The target is a bacterial ferredoxin--NADP(+) reductase.

Target sequence: MTQWLSGQVARKTQWSDTHFSLAIEADGPTFVAGQFVRIGMDVGEERIGRPYSLVNPPHARLLEIFFNIVPEGPLSGELAALEVGDRVWLTDAANGLLTLSEVPQHARDLWMLATGTGVGPFLSILQTDEPWQRFDRVVLGYGVRHACNLGYRELIEALQQAHPERFRFVPLITGESHPGALQGRITDNLIDGSLEAFAGLSLDAARSHVMLCGHSGMISDTVAELERRGMRRHRRREPGHISTEKYH

Starting nanobody, numbered sequentially along the chain: QVQLQESGGGLVQAGGSLRLSCAASGSGLILFTMGWYRQAPGKEREFVATINFLGKTNYADSVKGRFTISRDNAKNTVYLQMNSLKPEDTAVYYCAVGGGFYGAGEDEIAYWGQGTQVTVSS

Folding the sequences together gives this model.
């Protein structure tokens, strides 16, 4: 039975005017990398809770979320106004199936494709041992509108330094040209071969598992292209190649 | 679990130098921030310096210009070069490892060393 735990903001990071991270000290929950919890605040007389993917690895002391302000949304503006020491609520259990335990053991290459704050669960996974023990190659494709919206650049650089033979970061920017980034949407760059060329890795049903997190349009369009290549959505009763989670 | 082993402490005259080292071993040491804290008798433990996996450093104001933190990622080892030592630097120095790539505040430290004594005499 899910209950609210009291947490306290231990660190706040502002990436841009609209993008923030909060690191929260609380007594739980434990989780599997890729999962989310509900984060809550008391707004007026009601507690409003929304799901947020955990960005930290499961062994880290603090629970971290990465989010953007949603205009007219009931919670994200309130979260962005929190300061170190402020109370926040979180659920005592994590949920979600965007995890490596759902990836069939025969996959040799891992593609993680995210838009915006959908990168969060992938950053959690990349900070564990498992991707580097299971896969020959790991690709993080990270699509945002503007280069300033690329969060966690230092962490991603550290991942590249730690795993130079296995890890490839592919930034994709839709709203401007940016040195060292692909221009345009993830799906368009997959269809025209640019994503694979930049990564130096073919994406195919024989070797690849693809995890998608972000906007529903990116997910549906990318799934369509992957299905054209003979891949199918993963189901526990029928193992496949594609794991998805719409960002909340 | 992570084990931390400090070395390099000892007695030194004011104006002298010491170099501390701390080797980390165990599982879960992924992209972690490392650092040093110190505690003088009767005082609260205080921040000295941190260094992240990419080599970005932070120092307490009281040690800037005199202490230099560095790391060897291949050996999971952090070093503290302490120059121009003062009697006020006398303390037990603790190696500290954060719970991840970000965060080095005392409340974010996941693992502590047993400490090594540094004594600075006049």
């Amino acid at each position: 039975m899910t209950q609210w735990l009291s947490g306290q903001v231990a660190r706040k990071t502002q990436w841009s005017d609209t993008h923030f991270s909060l690191a929260i000290e609380a007594d739980g929950p434990t989780f599997v990398a890729g999962q989310f919890v509900r984060i809550g605040m008391d707004v007026g007389e009601e507690r409003i809770g929304r799901p947020y993917s955990l960005v930290n690895p499961p062994h880290a002391r603090l629970l971290e979320i990465f989010f953007n302000i949603v205009p007219e949304g009931p919670l994200s503006g309130e979260l962005a106004a929190l300061e170190v020491g402020d109370r926040v609520w979180l659920t005592d259990a994590a949920n979600g199936l965007l995890t490596l335990s759902e990836v069939p053991q025969h996959a040799r290459d891992l593609w993680m494709l995210a838009t915006g704050t959908g990168v969060g669960p992938f950053l959690s996974i990349l900070q564990t041992d498992e991707p580097w023990q299971r896969f020959d190659r790991v690709v993080l494709g990270y699509g945002v509108r503007h280069a300033c919206n690329l969060g966690y650049r230092e962490l991603i650089e550290a991942l590249q330094q730690a795993h130079p033979e296995r890890f490839r970061f592919v930034p994709l920017i839709t709203g401007e040209s940016h040195p060292g980034a692909l221009q345009g949407r993830i799906t368009d760059n997959l269809i025209d071969g640019s994503l694979e060329a930049f990564a130096g890795l073919s994406l195919d049903a024989a070797r690849s598992h693809v995890m998608l997190c972000g906007h529903s349009g990116m997910i549906s369009d990318t799934v369509a292209e992957l299905e054209r290549r003979g891949m199918r959505r993963h189901r526990r009763r029928e193992p496949g190649h594609i794991s998805t989670e719409k960002y909340h | 679990q992570v084990q931390l082993q400090e070395s390099g402490g000892g007695l030194v005259q004011a104006g002298g130098s010491l170099r501390l080292s701390c080797a980390a071993s165990g599982s879960g040491l992924i992209l972690f921030t490392m650092g040093w804290y110190r505690q003088a008798p009767g005082k609260e433990r205080e921040f000295v310096a941190t260094i992240n996996f990419l080599g970005k450093t932070n120092y307490a104001d009281s040690v800037k210009g005199r202490f230099t933190i560095s790391r060897d990622n291949a050996k999971n080892t952090v070093y503290l070069q302490m120059n121009s030592l003062k009697p006020e630097d006398t303390a037990v120095y603790y190696c500290a490892v954060g719970g991840g790539f970000y965060g080095a505040g005392e409340d974010e430290i996941a693992y502590w060393g047993q400490g090594t004594q540094v004594t600075v005499s006049s």

All structures and binding effects described here are computed predictions, not measurements.

## Variant 1

The starting nanobody gets L to M at position 54, F to G at 101 and Y to N at 102, and computed binding goes down sharply. In the parent, L54 in CDR2 and F101 and Y102 in CDR3 rest against the target's helical stretch around E154, L155 and A158. The variant cannot be placed reliably, plausibly because both aromatic rings vanish together.

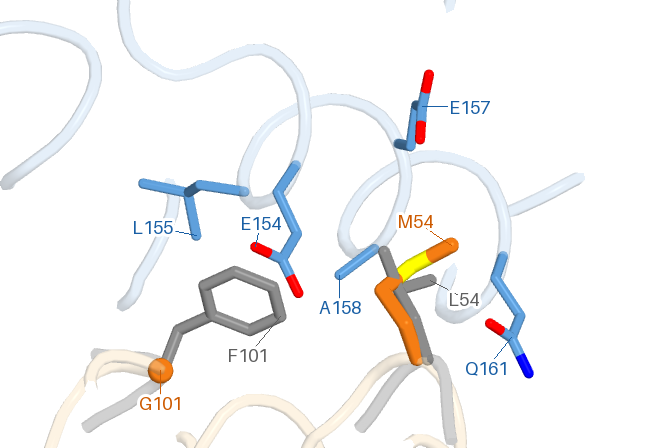
Positions 54 (L to M) and 101 (F to G) near target E154, L155 and A158, with old side chains gray, new ones orange and target residues blue. Dashes in these pictures mark polar contacts in a single prediction; the text goes by what most predictions agree on, which may be fewer bonds.

## Variant 2

With G to A at position 28, F to V at 53 and L to M at 54, the modelled interface deteriorates greatly. A28 in CDR1 gains a backbone hydrogen bond to target D129, but nearby I30 loses its packing on target Q127, T128 and D129. Valine only grazes target A158, where F53 covered A158 and A162, and M54 lacks the contact with target E154. Lost packing probably outweighs the new bond.

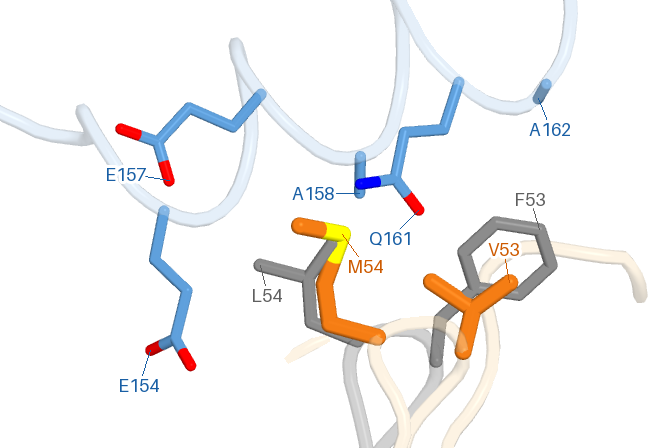
L to M at 54 and F to V at 53, beside target E154, A158 and A162.

## Variant 3

G to H at position 28, I to S at 30 and L to K at 54 leave computed binding about level, so the parent stays. The pose shifts, and H28 takes over I30's place on target Q127, T128 and D129, hydrogen-bonding to D129. S30 and K54 make little contact, and binder K56 loses its salt bridge to target E154. New contacts, including binder F32 and F101 with target Q127, may compensate.

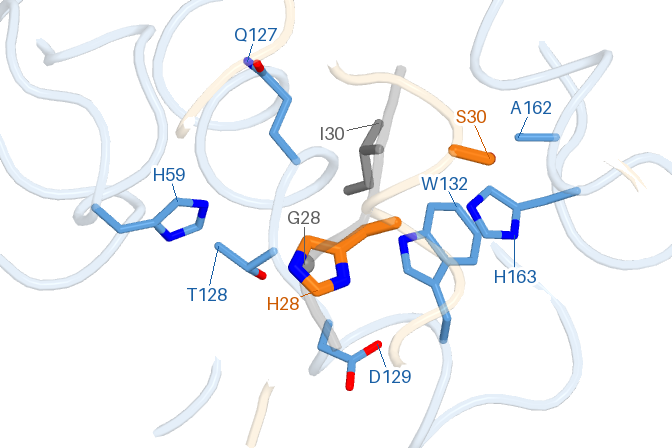
G to H at 28 and I to S at 30 near target Q127, T128 and D129, with the old binder laid onto the new pose.

## Variant 4

The model finds I to H at position 30 with F to I at 101 about as likely to bind as the parent, which is kept. H30 preserves the packing and adds a hydrogen bond to target D129, while the K56 salt bridge to target E154 disappears. I101 still covers target E154, L155 and A158, suggesting that hydrophobic bulk can stand in for a ring.

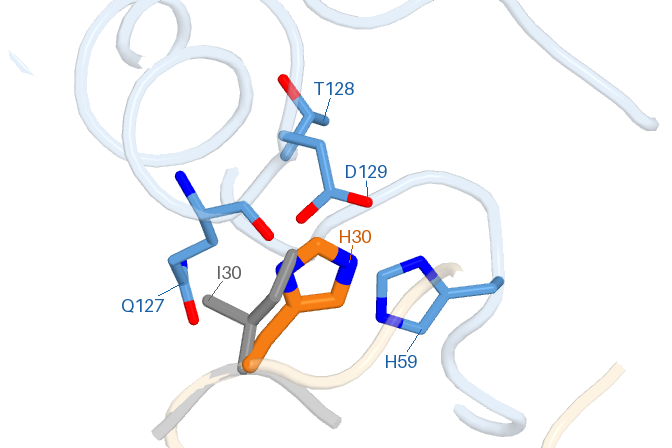
I to H at 30, with target Q127, T128 and D129.

## Variant 5

A variant with L to R at position 54, G to I at 99 and Y to F at 102 is far less likely to bind, by the model. No dependable pose emerges, so the cause is unclear. Arginine might seem suited to the target's E154 and E157, but it replaces a well-packed leucine. Isoleucine may crowd the target's P57–A60 loop, which G99 skims.

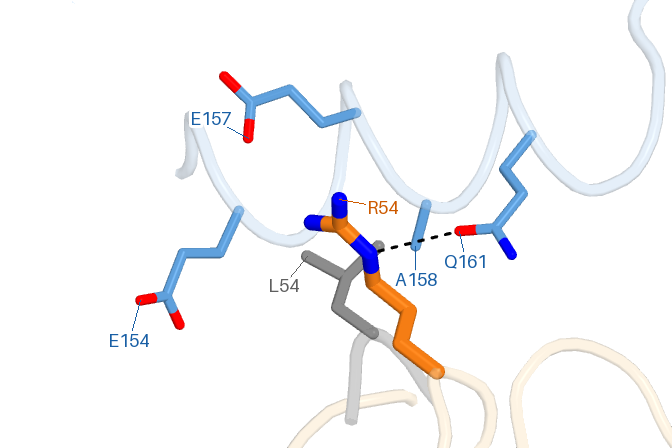
L to R at 54, with target E154, E157, A158 and Q161.

## Variant 6

After A to G at position 104 and D to A at 107, the modelled interface improves, and this variant becomes the parent. D107 in CDR3 sat near the target's likewise negative E25. Alanine removes that charge and keeps the backbone hydrogen bond to target R61. Relieved repulsion is the likely explanation, though position 104, without lasting target contact, may affect loop shape. Binder G28 also gains a backbone hydrogen bond to target D129.

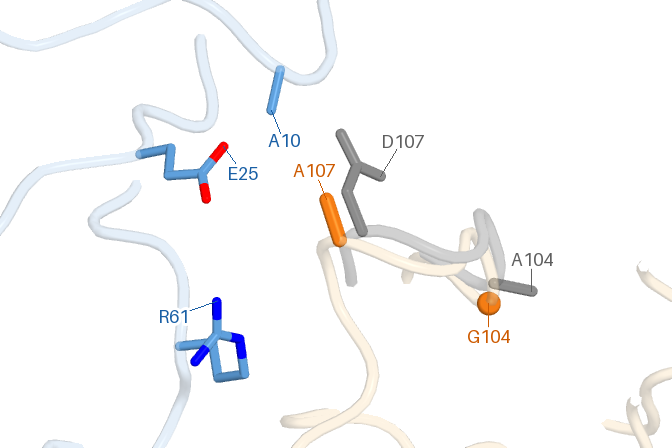
D to A at 107 and A to G at 104, with target A10, E25 and R61.

## Variant 7

F to V at position 101 and Y to S at 102 send computed binding down. The shorter V101 no longer reaches target A158. Y102 lay against target W15, Y152 and L155 and hydrogen-bonded to the L155 backbone, whereas serine only brushes target R11. Shrinking both side chains probably leaves too little hydrophobic contact.

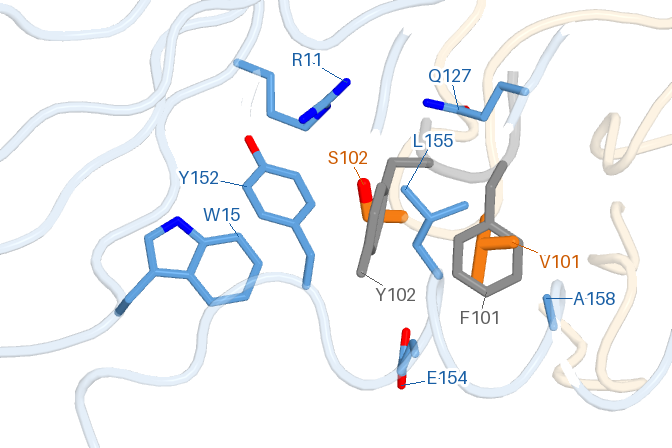
F to V at 101 and Y to S at 102, near target W15, Y152, L155 and A158.

## Variant 8

The modelled interface deteriorates with S to G at position 27, L to F at 31 and A to I at 107. Position 27 loses a faint contact with target D129. F31 extends from target A158 and L159 to A162. I107 presses against target E25, and the backbone bond to target R61 passes to binder I109. The contacts give no clear cause, although covering a carboxylate with a hydrophobic group can be costly.

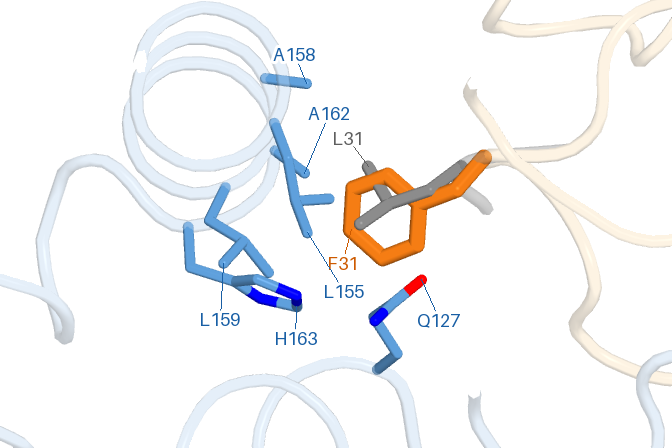
L to F at 31, with target A158, L159 and A162.

## Variant 9

Y to G at position 102 and E to D at 108 make little difference to computed binding, and the parent remains. D108 retains the salt bridge to target R11 and the packing on target L62. Glycine gives up the tyrosine's contacts, perhaps offset by binder G99 hydrogen-bonding to target H59 and A107 settling on L62. The ring at 102 thus looks dispensable here.

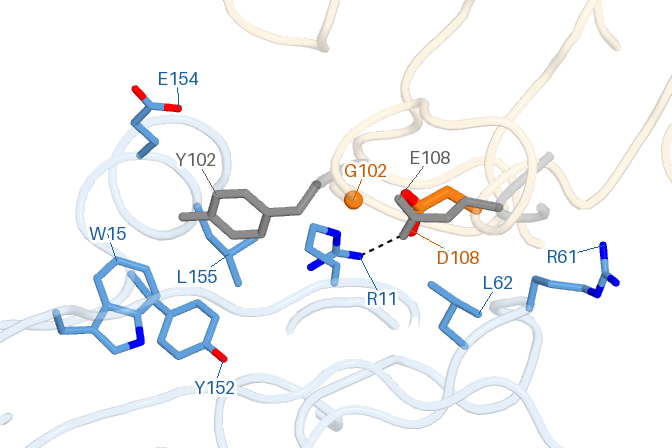
Y to G at 102 and E to D at 108, with target R11, L62, Y152 and L155.

## Variant 10

Combining F to G at position 101, G to I at 103 and I to Q at 109 makes binding much less likely, by the model. Neither G101 nor I103 holds a stable target contact, and binder L54 comes off target E154. Q109's backbone hydrogen bond to target R61 seems poor compensation for the missing phenylalanine.

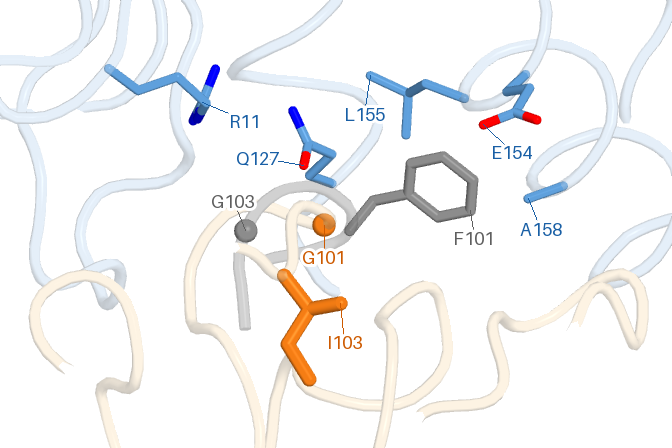
F to G at 101 and G to I at 103, with target R11, E154, L155 and A158.

## Variant 11

L to Y at position 54 and F to K at 101 bring a steep drop in computed binding. The model finds no convincing pose. Both original residues pack on target E154 and A158, and a bulkier ring together with a charged lysine may fit that largely nonpolar contact badly.

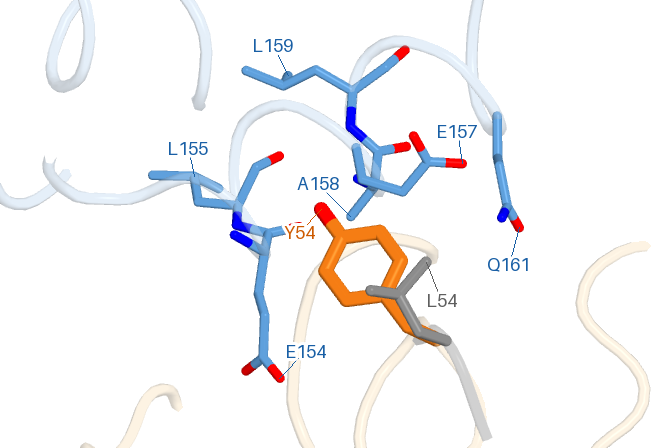
L to Y at 54 near target E154, A158 and Q161, with the variant laid onto the parent's pose.

## Variant 12

With L to I at position 31, G to L at 103 and E to D at 108, computed binding goes up, making this the new parent. Isoleucine, branched closer to the backbone, keeps target A158 and L159 and adds Q127 and L155, while binder I30 gains target T128 and W132. L103 has no persistent target contact, and D108 keeps the salt bridge to target R11. Fuller CDR1 packing is a plausible cause, but no mutation is tested alone.

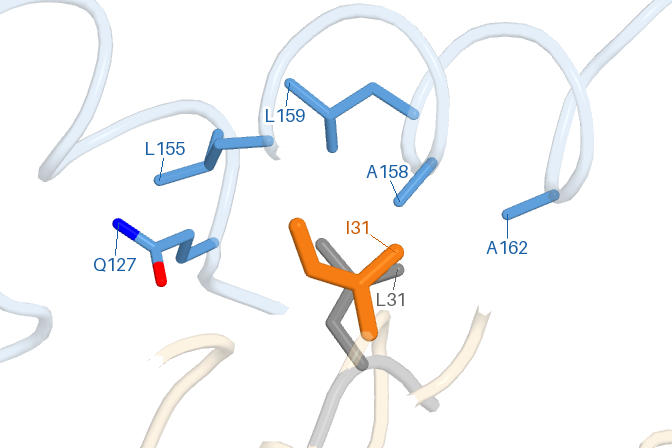
L to I at 31, with target Q127, L155, A158 and L159.

## Variant 13

G to D at position 28 and D to N at 108 make the modelled interface deteriorate badly. D28 trades glycine's backbone hydrogen bonds with target H59 and D129 for a bond to target Q133, and brings negative charge toward D129. Neutral N108 hydrogen-bonds to the target's L62 backbone but cannot form the salt bridge with R11. Either loss could contribute.

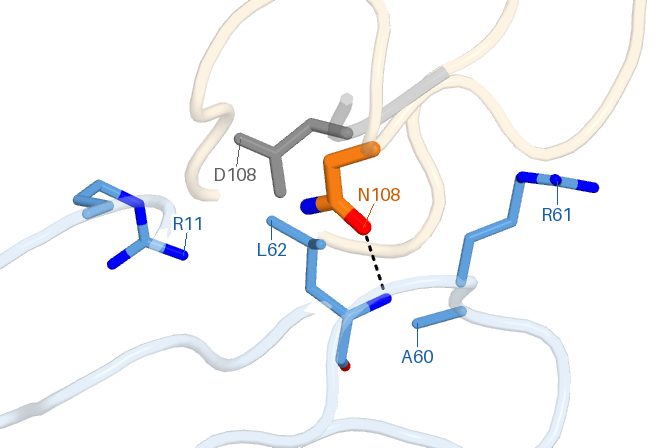
D to N at 108, with target R11, R61 and L62.

## Variant 14

By the model, F to Y at position 101 with I to L at 109 is less likely to bind. Y101 packs as before and hydrogen-bonds to target E154, but loses the parent's backbone bond to target Q127. Position 109 still just grazes target R61, while binder A107 leaves target L62. The added hydroxyl may pull CDR3 slightly out of place.

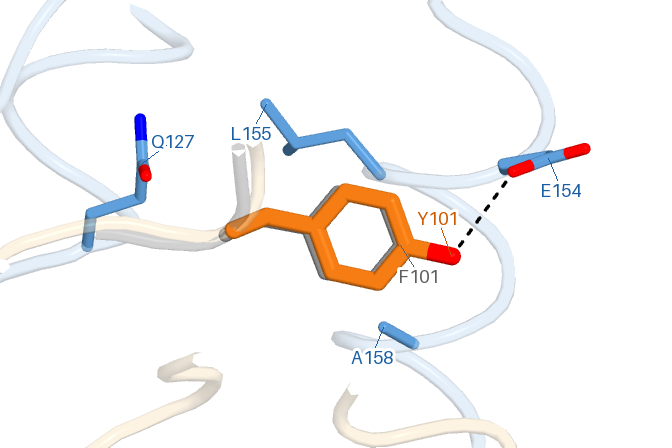
F to Y at 101, with target Q127, E154, L155 and A158.

## Variant 15

Computed binding goes down with I to L at position 31 and L to P at 54. Leucine gives up target Q127 and L155, and binder I30 loses target W132, consistent with isoleucine fitting better at 31. Compact, rigid proline misses target E154 and E157, and binder F53 slips off target A158, so both mutations may matter.

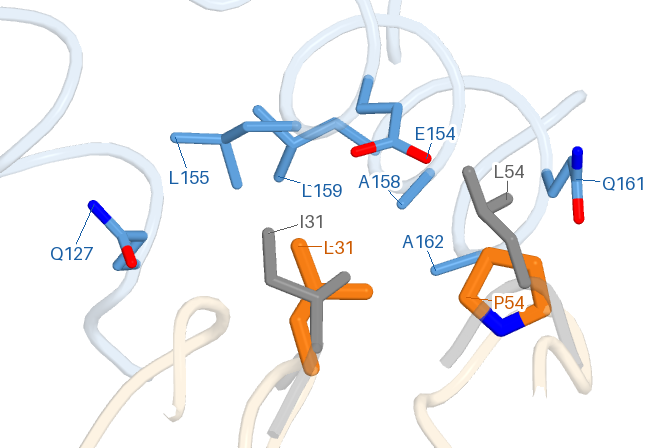
I to L at 31 and L to P at 54, with target Q127, E154, L155 and A158.

## What the target wants

Variant 12 is the best overall, and is far more likely to bind than the start, by the model. It carries I31, L103, G104, A107 and D108.

Final sequence: QVQLQESGGGLVQAGGSLRLSCAASGSGLIIFTMGWYRQAPGKEREFVATINFLGKTNYADSVKGRFTISRDNAKNTVYLQMNSLKPEDTAVYYCAVGGGFYLGGEADIAYWGQGTQVTVSS

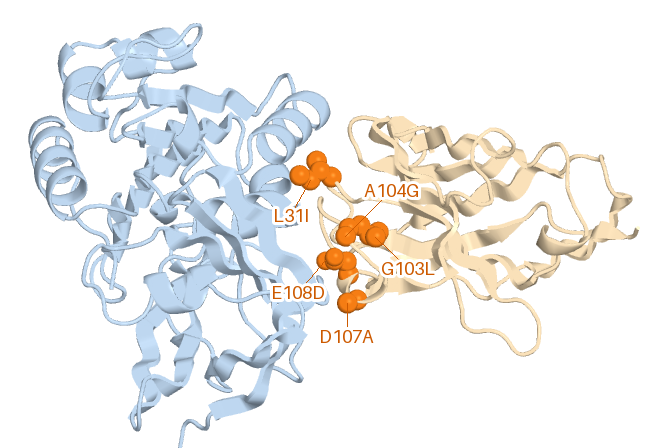
The final complex, with the target pale blue, the binder pale orange and side chains that differ from the start as orange spheres.

The predictions favor hydrophobic cover of the target's E154–A162 helix by binder I31, F53, L54 and F101. Position 101 appears to need nonpolar bulk, with isoleucine tolerated. Leucine is the safest choice at 54, where only lysine, in a shifted pose, appears in a variant that holds level. Y102 adds packing but seems less essential.

Around target Q127–D129, the model favors I30 or a histidine at 30 or 28. Glycines at binder 28 and 99 supply backbone hydrogen bonds to target H59, with G28 also reaching D129. CDR3 fares best with a small neutral residue at 107 and an acidic one at 108 facing target R11.

The predictions argue against negative charge near target E25 or D129, neutralizing position 108, and shrinking the side chains at 53 or 101. Because mutations always come in groups, each of these preferences is an inference.